Target, a GNAT family acetyltransferase from Pseudomonadaceae (possibly one domain of it): MPADIHQLTPLLYPLANRFYRQHQRGTKVGRQHLVWVGKKHDLIVSALCLTPISHGHWLTSLLVAPSHRRLGLAAMLLKHIRHEYAGPIWLFCAPELRPLYEQTGYRVASELPESLQDKLLRYRRHKTLIALINSPPV

Starting design, a 64-residue minibinder: QSEEEEIFESILEYFLKNGPSWLFFNFDLSDEQLEELEEEEKKNPKSKKEIEKEVRDFIKDFFK

The site included a hydrophobic patch around target A74, L97 and L100, an arginine-bearing loop at R69 and R70, a strand and loop running from W58 to V64, and a basic stretch from R122 to K127. At the start, binder helices 1 and 4 covered the hydrophobic patch, the loop around binder N26 hydrogen-bonded to target S61, and helices 2 and 3 met the basic stretch. All structures and binding outcomes described here were computed, and none was measured.

The first candidate was F25M, at a binder loop residue that only grazed target F92. It was level with the starting design by the score and was not kept. M25 brushed target F92 and L129, so the substitution appeared to trade one marginal hydrophobic contact for another.

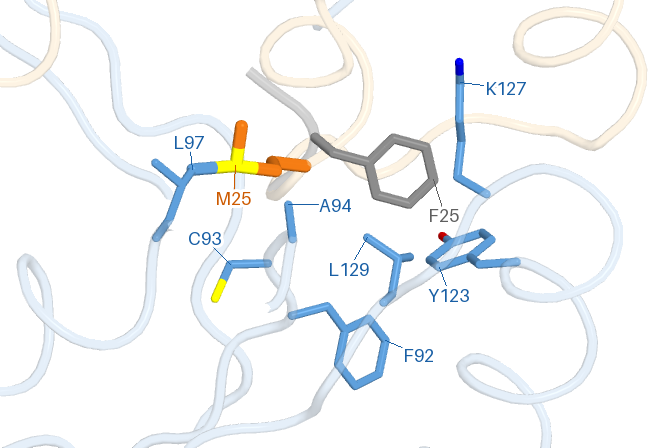
F25M is shown near target F92 and L129, with the old side chain gray, the new one orange and target residues blue. These views use one predicted model apiece and draw its polar contacts as dashes; a bond that most other predictions lack is treated as absent in the text.

D61M changed a helix 4 aspartate that lay against target V64, formed a salt bridge with R69 and hydrogen-bonded to the backbone of R70, A74 and A75. This candidate was superior by the score and became the incumbent. M61 kept contact with target V64 and R69, retained the backbone bond to A74 and reached L63, while binder D57 took over the salt bridge to R69. A flexible nonpolar chain probably suited the aliphatic surface of target L63 and V64.

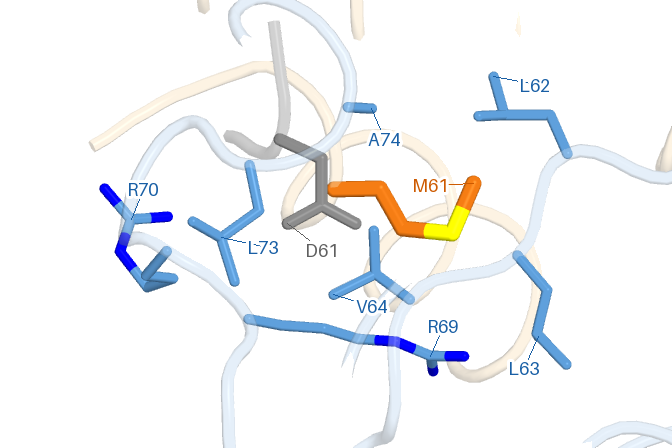
D61M is shown among target L63, V64, R69 and A74.

Next came E6K+M61D+K64L. Binder E6, in helix 1, had no lasting target contact, M61 lay against target L63, V64 and R69, and the terminal K64 touched target L71 and bonded through its backbone to R70. The score did not separate this candidate from the incumbent, which stayed. K6 found no partner, L64 behaved like the lysine, and D61 regained the R69 salt bridge but lost L63. The contacts did not explain why restoring aspartate cost nothing here, so methionine's advantage may have depended on context.

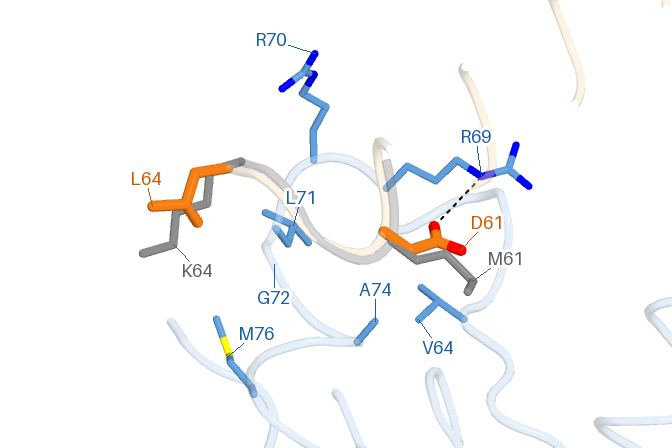
M61D and K64L are shown with target V64, R69, R70 and L71.

F25Y+D28L altered the binder's central loop, where F25 now had no steady partner and D28 rested on target W58 and hydrogen-bonded to Y123. The pair was inferior by the score and was dropped. Y25 only skimmed target Q24 and S61. L28 still touched W58 but could not make the side-chain hydrogen bond, and binder L29 lost its backbone bond to target R122. The loss of polar anchoring was a plausible cause, though neither substitution was tested alone.

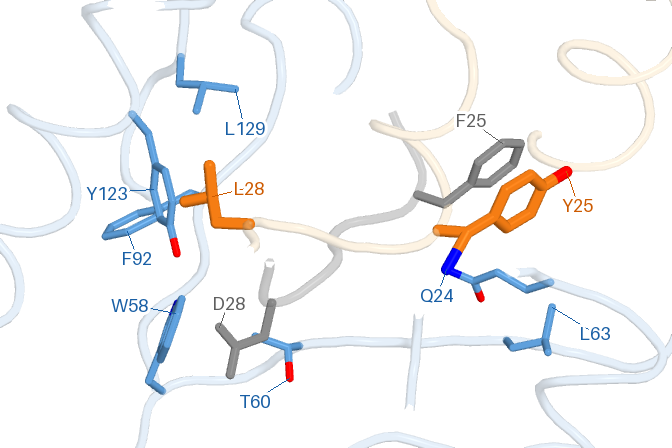
D28L and F25Y are shown with target Q24, W58, T60 and Y123.

Y14V shortened a helix 1 side chain that leaned on target E96. By the score it made no appreciable difference, and Y14 stayed. Valine still reached E96, which suggested that the aromatic ring and its hydroxyl added little there.

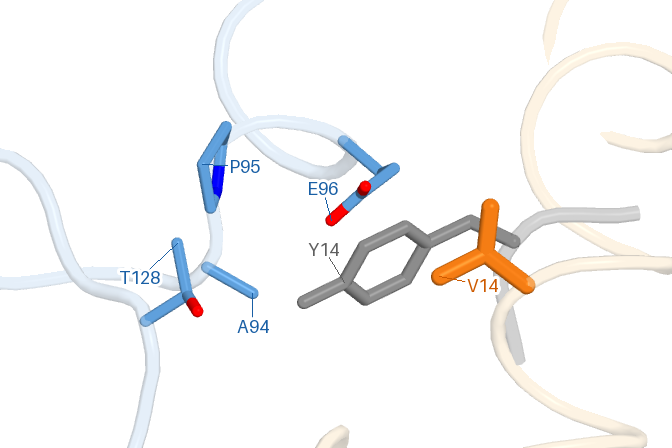
Y14V is shown beside target A94, P95 and E96.

In Y14F+F24D+F62Y, the original Y14 touched target E96, F24 in helix 2 had no stable contact, and F62 in helix 4 sat among target L62, A74, L100 and Y101. The candidate was comparable to the incumbent and was set aside. F14 spread onto target A94 and P95, D24 formed a salt bridge with R25, and Y62 hydrogen-bonded to Y101. Losses may have offset these gains, since binder M61 gave up its backbone bond to target A74 and binder F58 left target L100.

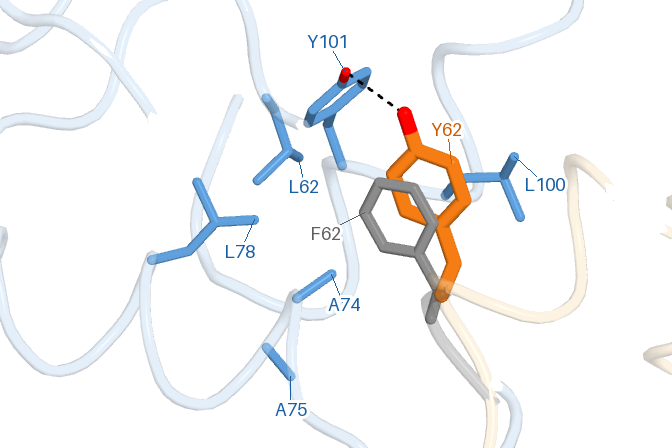
F62Y is shown among target L62, A74, L100 and Y101.

F27Q+L34I replaced a loop phenylalanine in faint contact with target R25, T27, T60, S61 and Y123, and a helix 3 leucine lying on target Y123 and H126. It proved superior by the score, and both substitutions were carried forward. Q27 lay against target Q24 and hydrogen-bonded to T27 and the backbone of R25, while its own backbone bonded to Y123. I34 kept the leucine's partners. An amide seemed better matched to this polar surface than a loosely held ring, but its share of the gain was not isolated.

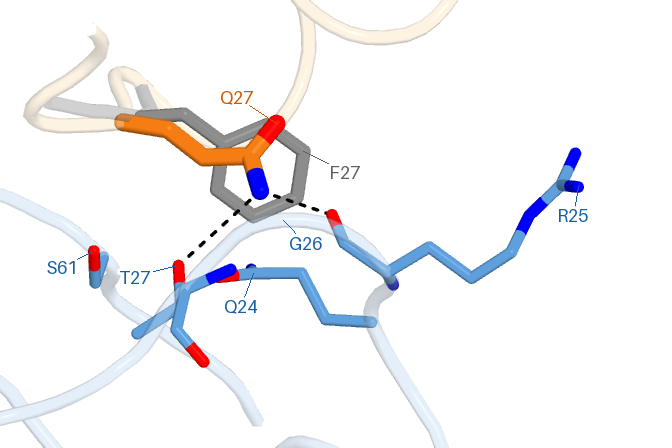
F27Q is shown with target Q24, R25, G26 and T27.

W22P removed a helix 2 tryptophan that rested on target H126 and K127. The result was about even by the score, and the incumbent was retained. P22 made no steady contact, but binder S21 picked up target K127 and binder L23 reached target Y123. Either the neighbours compensated or the indole had contributed little.

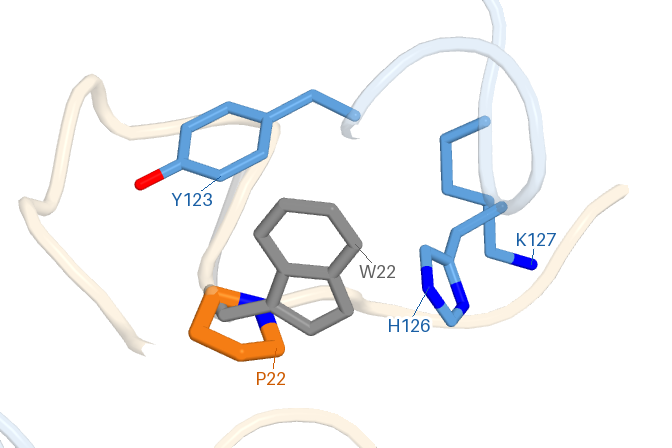
W22P is shown near target Y123, H126 and K127.

I34W enlarged the helix 3 residue facing target Y123 and H126. It was inferior by the score, so I34 remained. Tryptophan kept both partners and added K127, yet binder Q27 lost its backbone bond to target Y123 and binder L23 came off target L129. The bulky ring probably disturbed the fit around it.

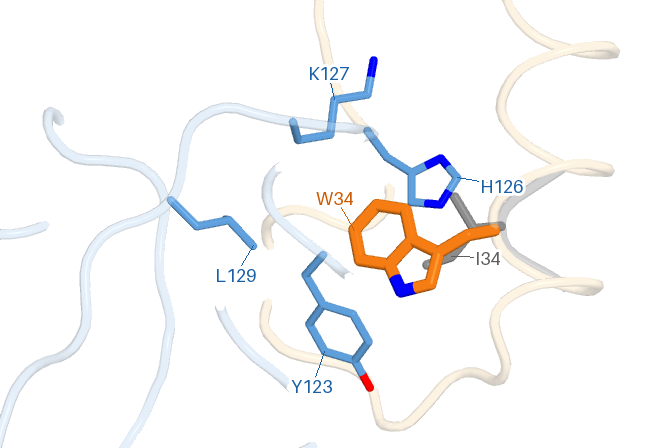
I34W is shown against target Y123, H126 and K127.

L23D+E35D changed a helix 2 leucine in contact with target K127 and L129, and a helix 3 glutamate that scarcely reached target H126. The candidate roughly tied with the incumbent and was not adopted. D23 held no steady contact, D35 stayed marginal, and binder F15 lost target A94. The leucine's packing therefore looked dispensable, and an acid in its place did not pair with K127.

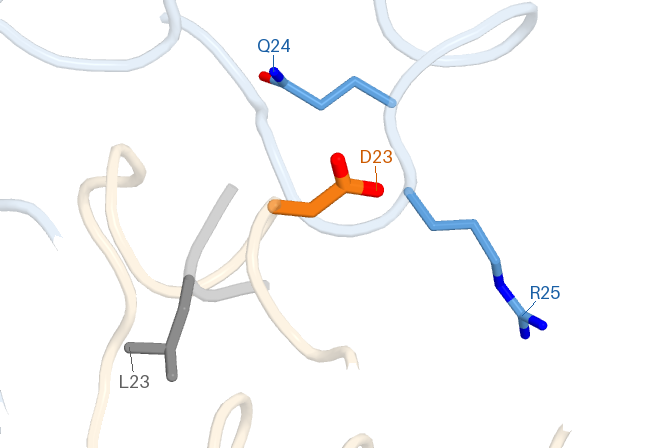
L23D is shown near target Q24 and R25, with the old binder laid onto the new pose.

W22A+F25M+K64P involved three contacting residues. Binder W22 lay on target H126 and K127, F25 now touched target Q24 and L63 and shared a backbone hydrogen bond with S61, and K64 held target R70 and L71. The combination was inferior by the score and was discarded. A22 and P64 made only glancing contacts, while M25 moved to target K127 and L129, which binder L23 lost. Each position tolerated change in other candidates, so the cost may have come from loosening several places together.

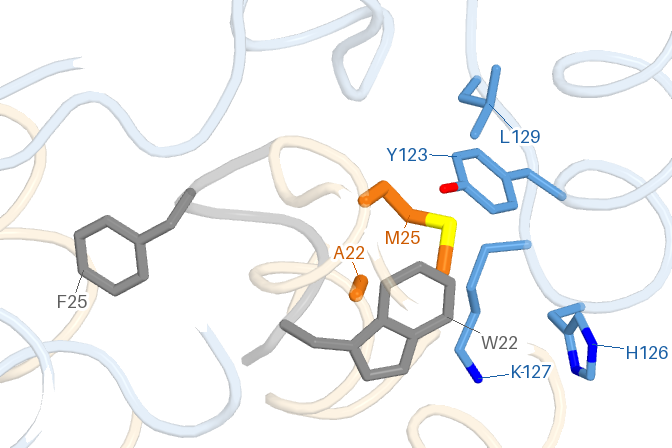
F25M and W22A are shown with target H126, K127 and L129, with the old binder laid onto the new pose.

I34M returned to the binder residue on target Y123 and H126. By the score, methionine was inferior and was not kept. It touched the same pair, but the binder's central loop lost hydrogen bonds to the backbone of target S61 and F92, along with contact to L63. Taken with I34W, this suggested that a compact side chain at position 34 helped the neighbouring loop stay seated.

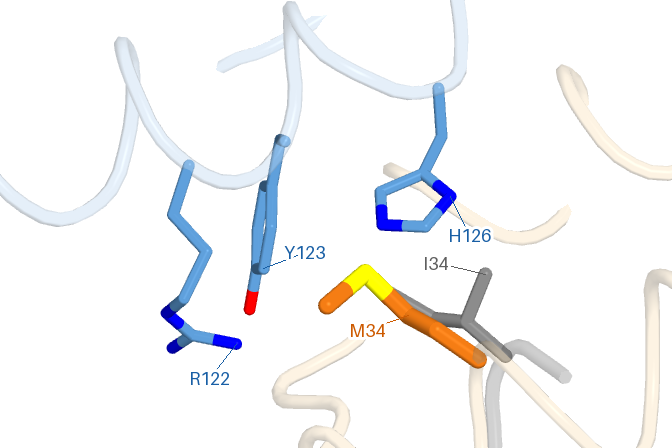
I34M is shown beside target R122, Y123 and H126.

E6K+F25M+K60D followed. Binder E6 had no steady partner, F25 engaged target Q24, S61 and L63, and K60 in helix 4 lay against target R69 and R70, with a backbone bond to the latter. Superior by the score, this candidate became the incumbent with all three substitutions. D60 kept the lysine's contacts and added a salt bridge to R70, whereas K6 and M25 had no lasting contact. Reversing a positive charge beside two arginines was the likeliest explanation, although K60D was never tried alone.

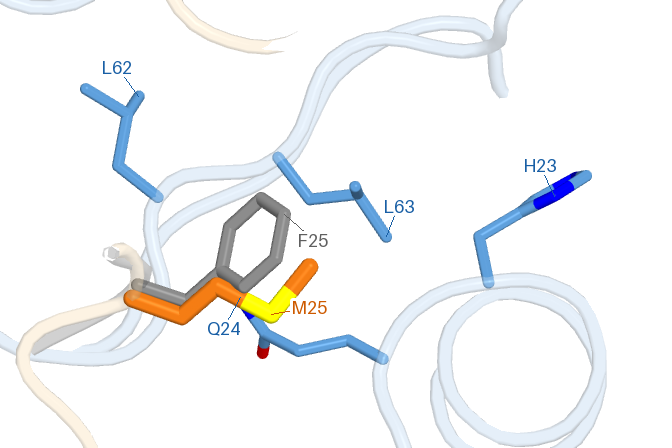
F25M is shown with target H23, Q24, L62 and L63.

E38F replaced a helix 3 glutamate at the fringe of target H126 and K127. The score was essentially unchanged, and E38 stayed. The ring settled on both residues, but binder N26 lost hydrogen bonds to the backbone of target L59 and S61 while gaining one to Y101. The added packing may have been cancelled by that rearrangement.

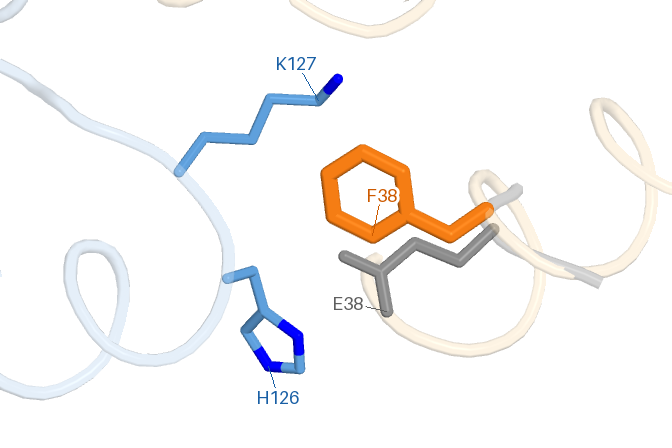
E38F is shown next to target H126 and K127.

F63V trimmed a residue in the binder's tail that touched target L100 and made a backbone hydrogen bond with G72. It was on a par with the incumbent and was not carried forward. V63 left L100 for target R70 and bonded to the backbone of both L71 and G72. Main-chain pairing, which needs no aromatic ring, may have been enough here.

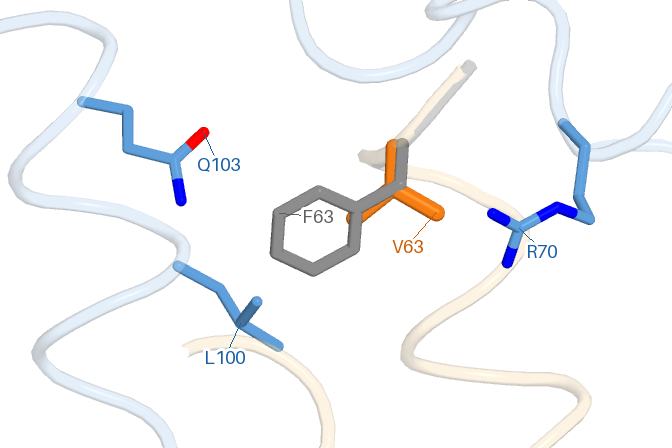
F63V is shown with target R70, L100 and Q103.

E40R+D60L changed two binder acids, E40 in helix 3, which paired with target R25, and D60, which paired with target R70. The candidate was inferior by the score, and both acids were retained. R40 had no steady contact, and L60 kept the packing and backbone bond but not the salt bridge. This fitted a preference for negative charge opposite the target's arginines, though the cost could not be divided between the two substitutions.

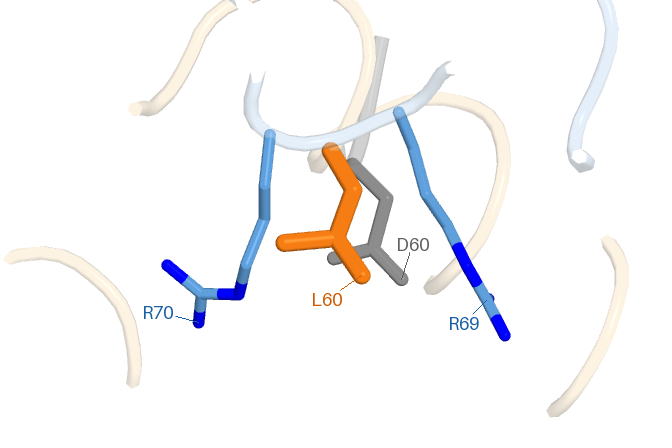
D60L is shown beside target R69 and R70.

In S21T+E38F+K64P, binder S21 of helix 2 had grazed target K127, E38 had grazed H126 and K127, and K64 had touched target L71 and G72 while bonding through its backbone to R70. The outcome was level by the score, leaving the incumbent in place. T21 lacked a steady partner, F38 again lay on H126 and K127, and P64 kept only the backbone bond. Gains and losses at these positions seemed either small or balanced.

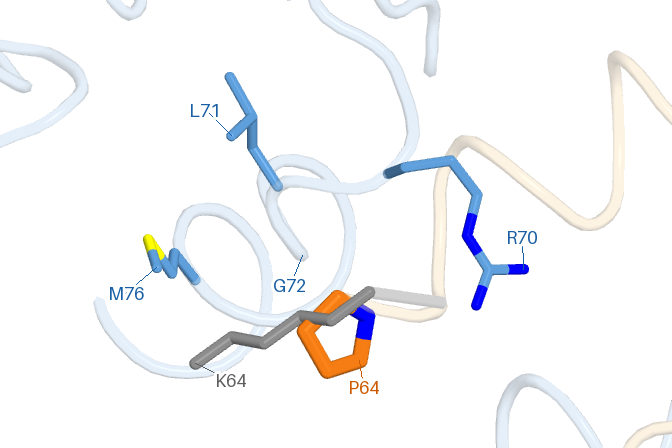
K64P is shown with target R70, L71 and G72.

W22E put an acid in place of the helix 2 tryptophan, which by then touched target H126, K127 and L129. The substitution was superior by the score and was kept. E22 lay against target A94 and K127 and hydrogen-bonded to the backbone of T128, while binder L23 gained target L97. Since proline had removed the ring without benefit, the gain probably came from what glutamate added. Its charge may also have suited this basic stretch, although no salt bridge from E22 was modelled.

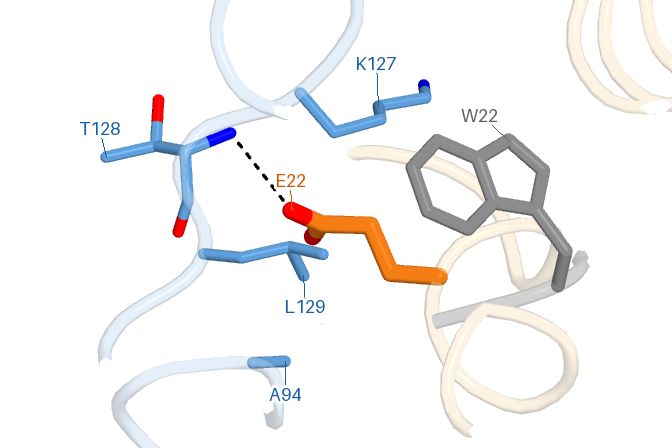
W22E is shown with target A94, K127, T128 and L129, with the old binder laid onto the new pose.

That candidate was the best overall. It carried E6K+W22E+F25M+F27Q+L34I+K60D+D61M, was far superior to the starting design by the score, and had a confidently predicted interface.

Final design: QSEEEKIFESILEYFLKNGPSELFMNQDLSDEQIEELEEEEKKNPKSKKEIEKEVRDFIDMFFK

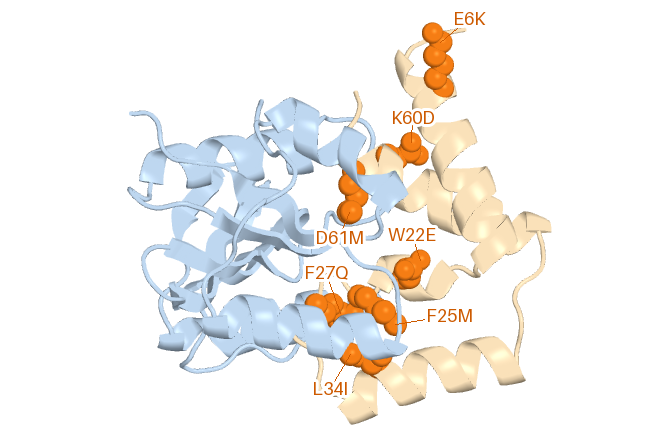
The whole final complex is shown with the target pale blue, the binder pale orange and the side chains that differ from the start as orange spheres.

The predictions favored a hydrophobic centre, with binder I11, F15, F58, I59 and F62 covering the target surface around L97 and L100, although most of these residues were never varied. Beside it, methionine at 61 extended the packing to target L63, with some doubt about its advantage over aspartate. In the central loop they favored polar residues, with binder N26, Q27 and D28 hydrogen-bonding to target S61, T27 and H33, respectively. Position 34 was best served by a compact aliphatic side chain such as isoleucine against target Y123 and H126.

Around that centre, the predictions favored acids facing the target's basic residues: aspartate at 60 against R70, the unvaried aspartate at 31 against R122 and R125, and glutamate at 22 beside K127, within reach of the T128 backbone. They argued against long or bulky residues at 34, and against combinations that removed the acids at 28 or at 40 and 60, or that loosened positions 22, 25 and 64 together. Aromatic side chains at 14, 38 and 63 offered no clear advantage in predicted binding.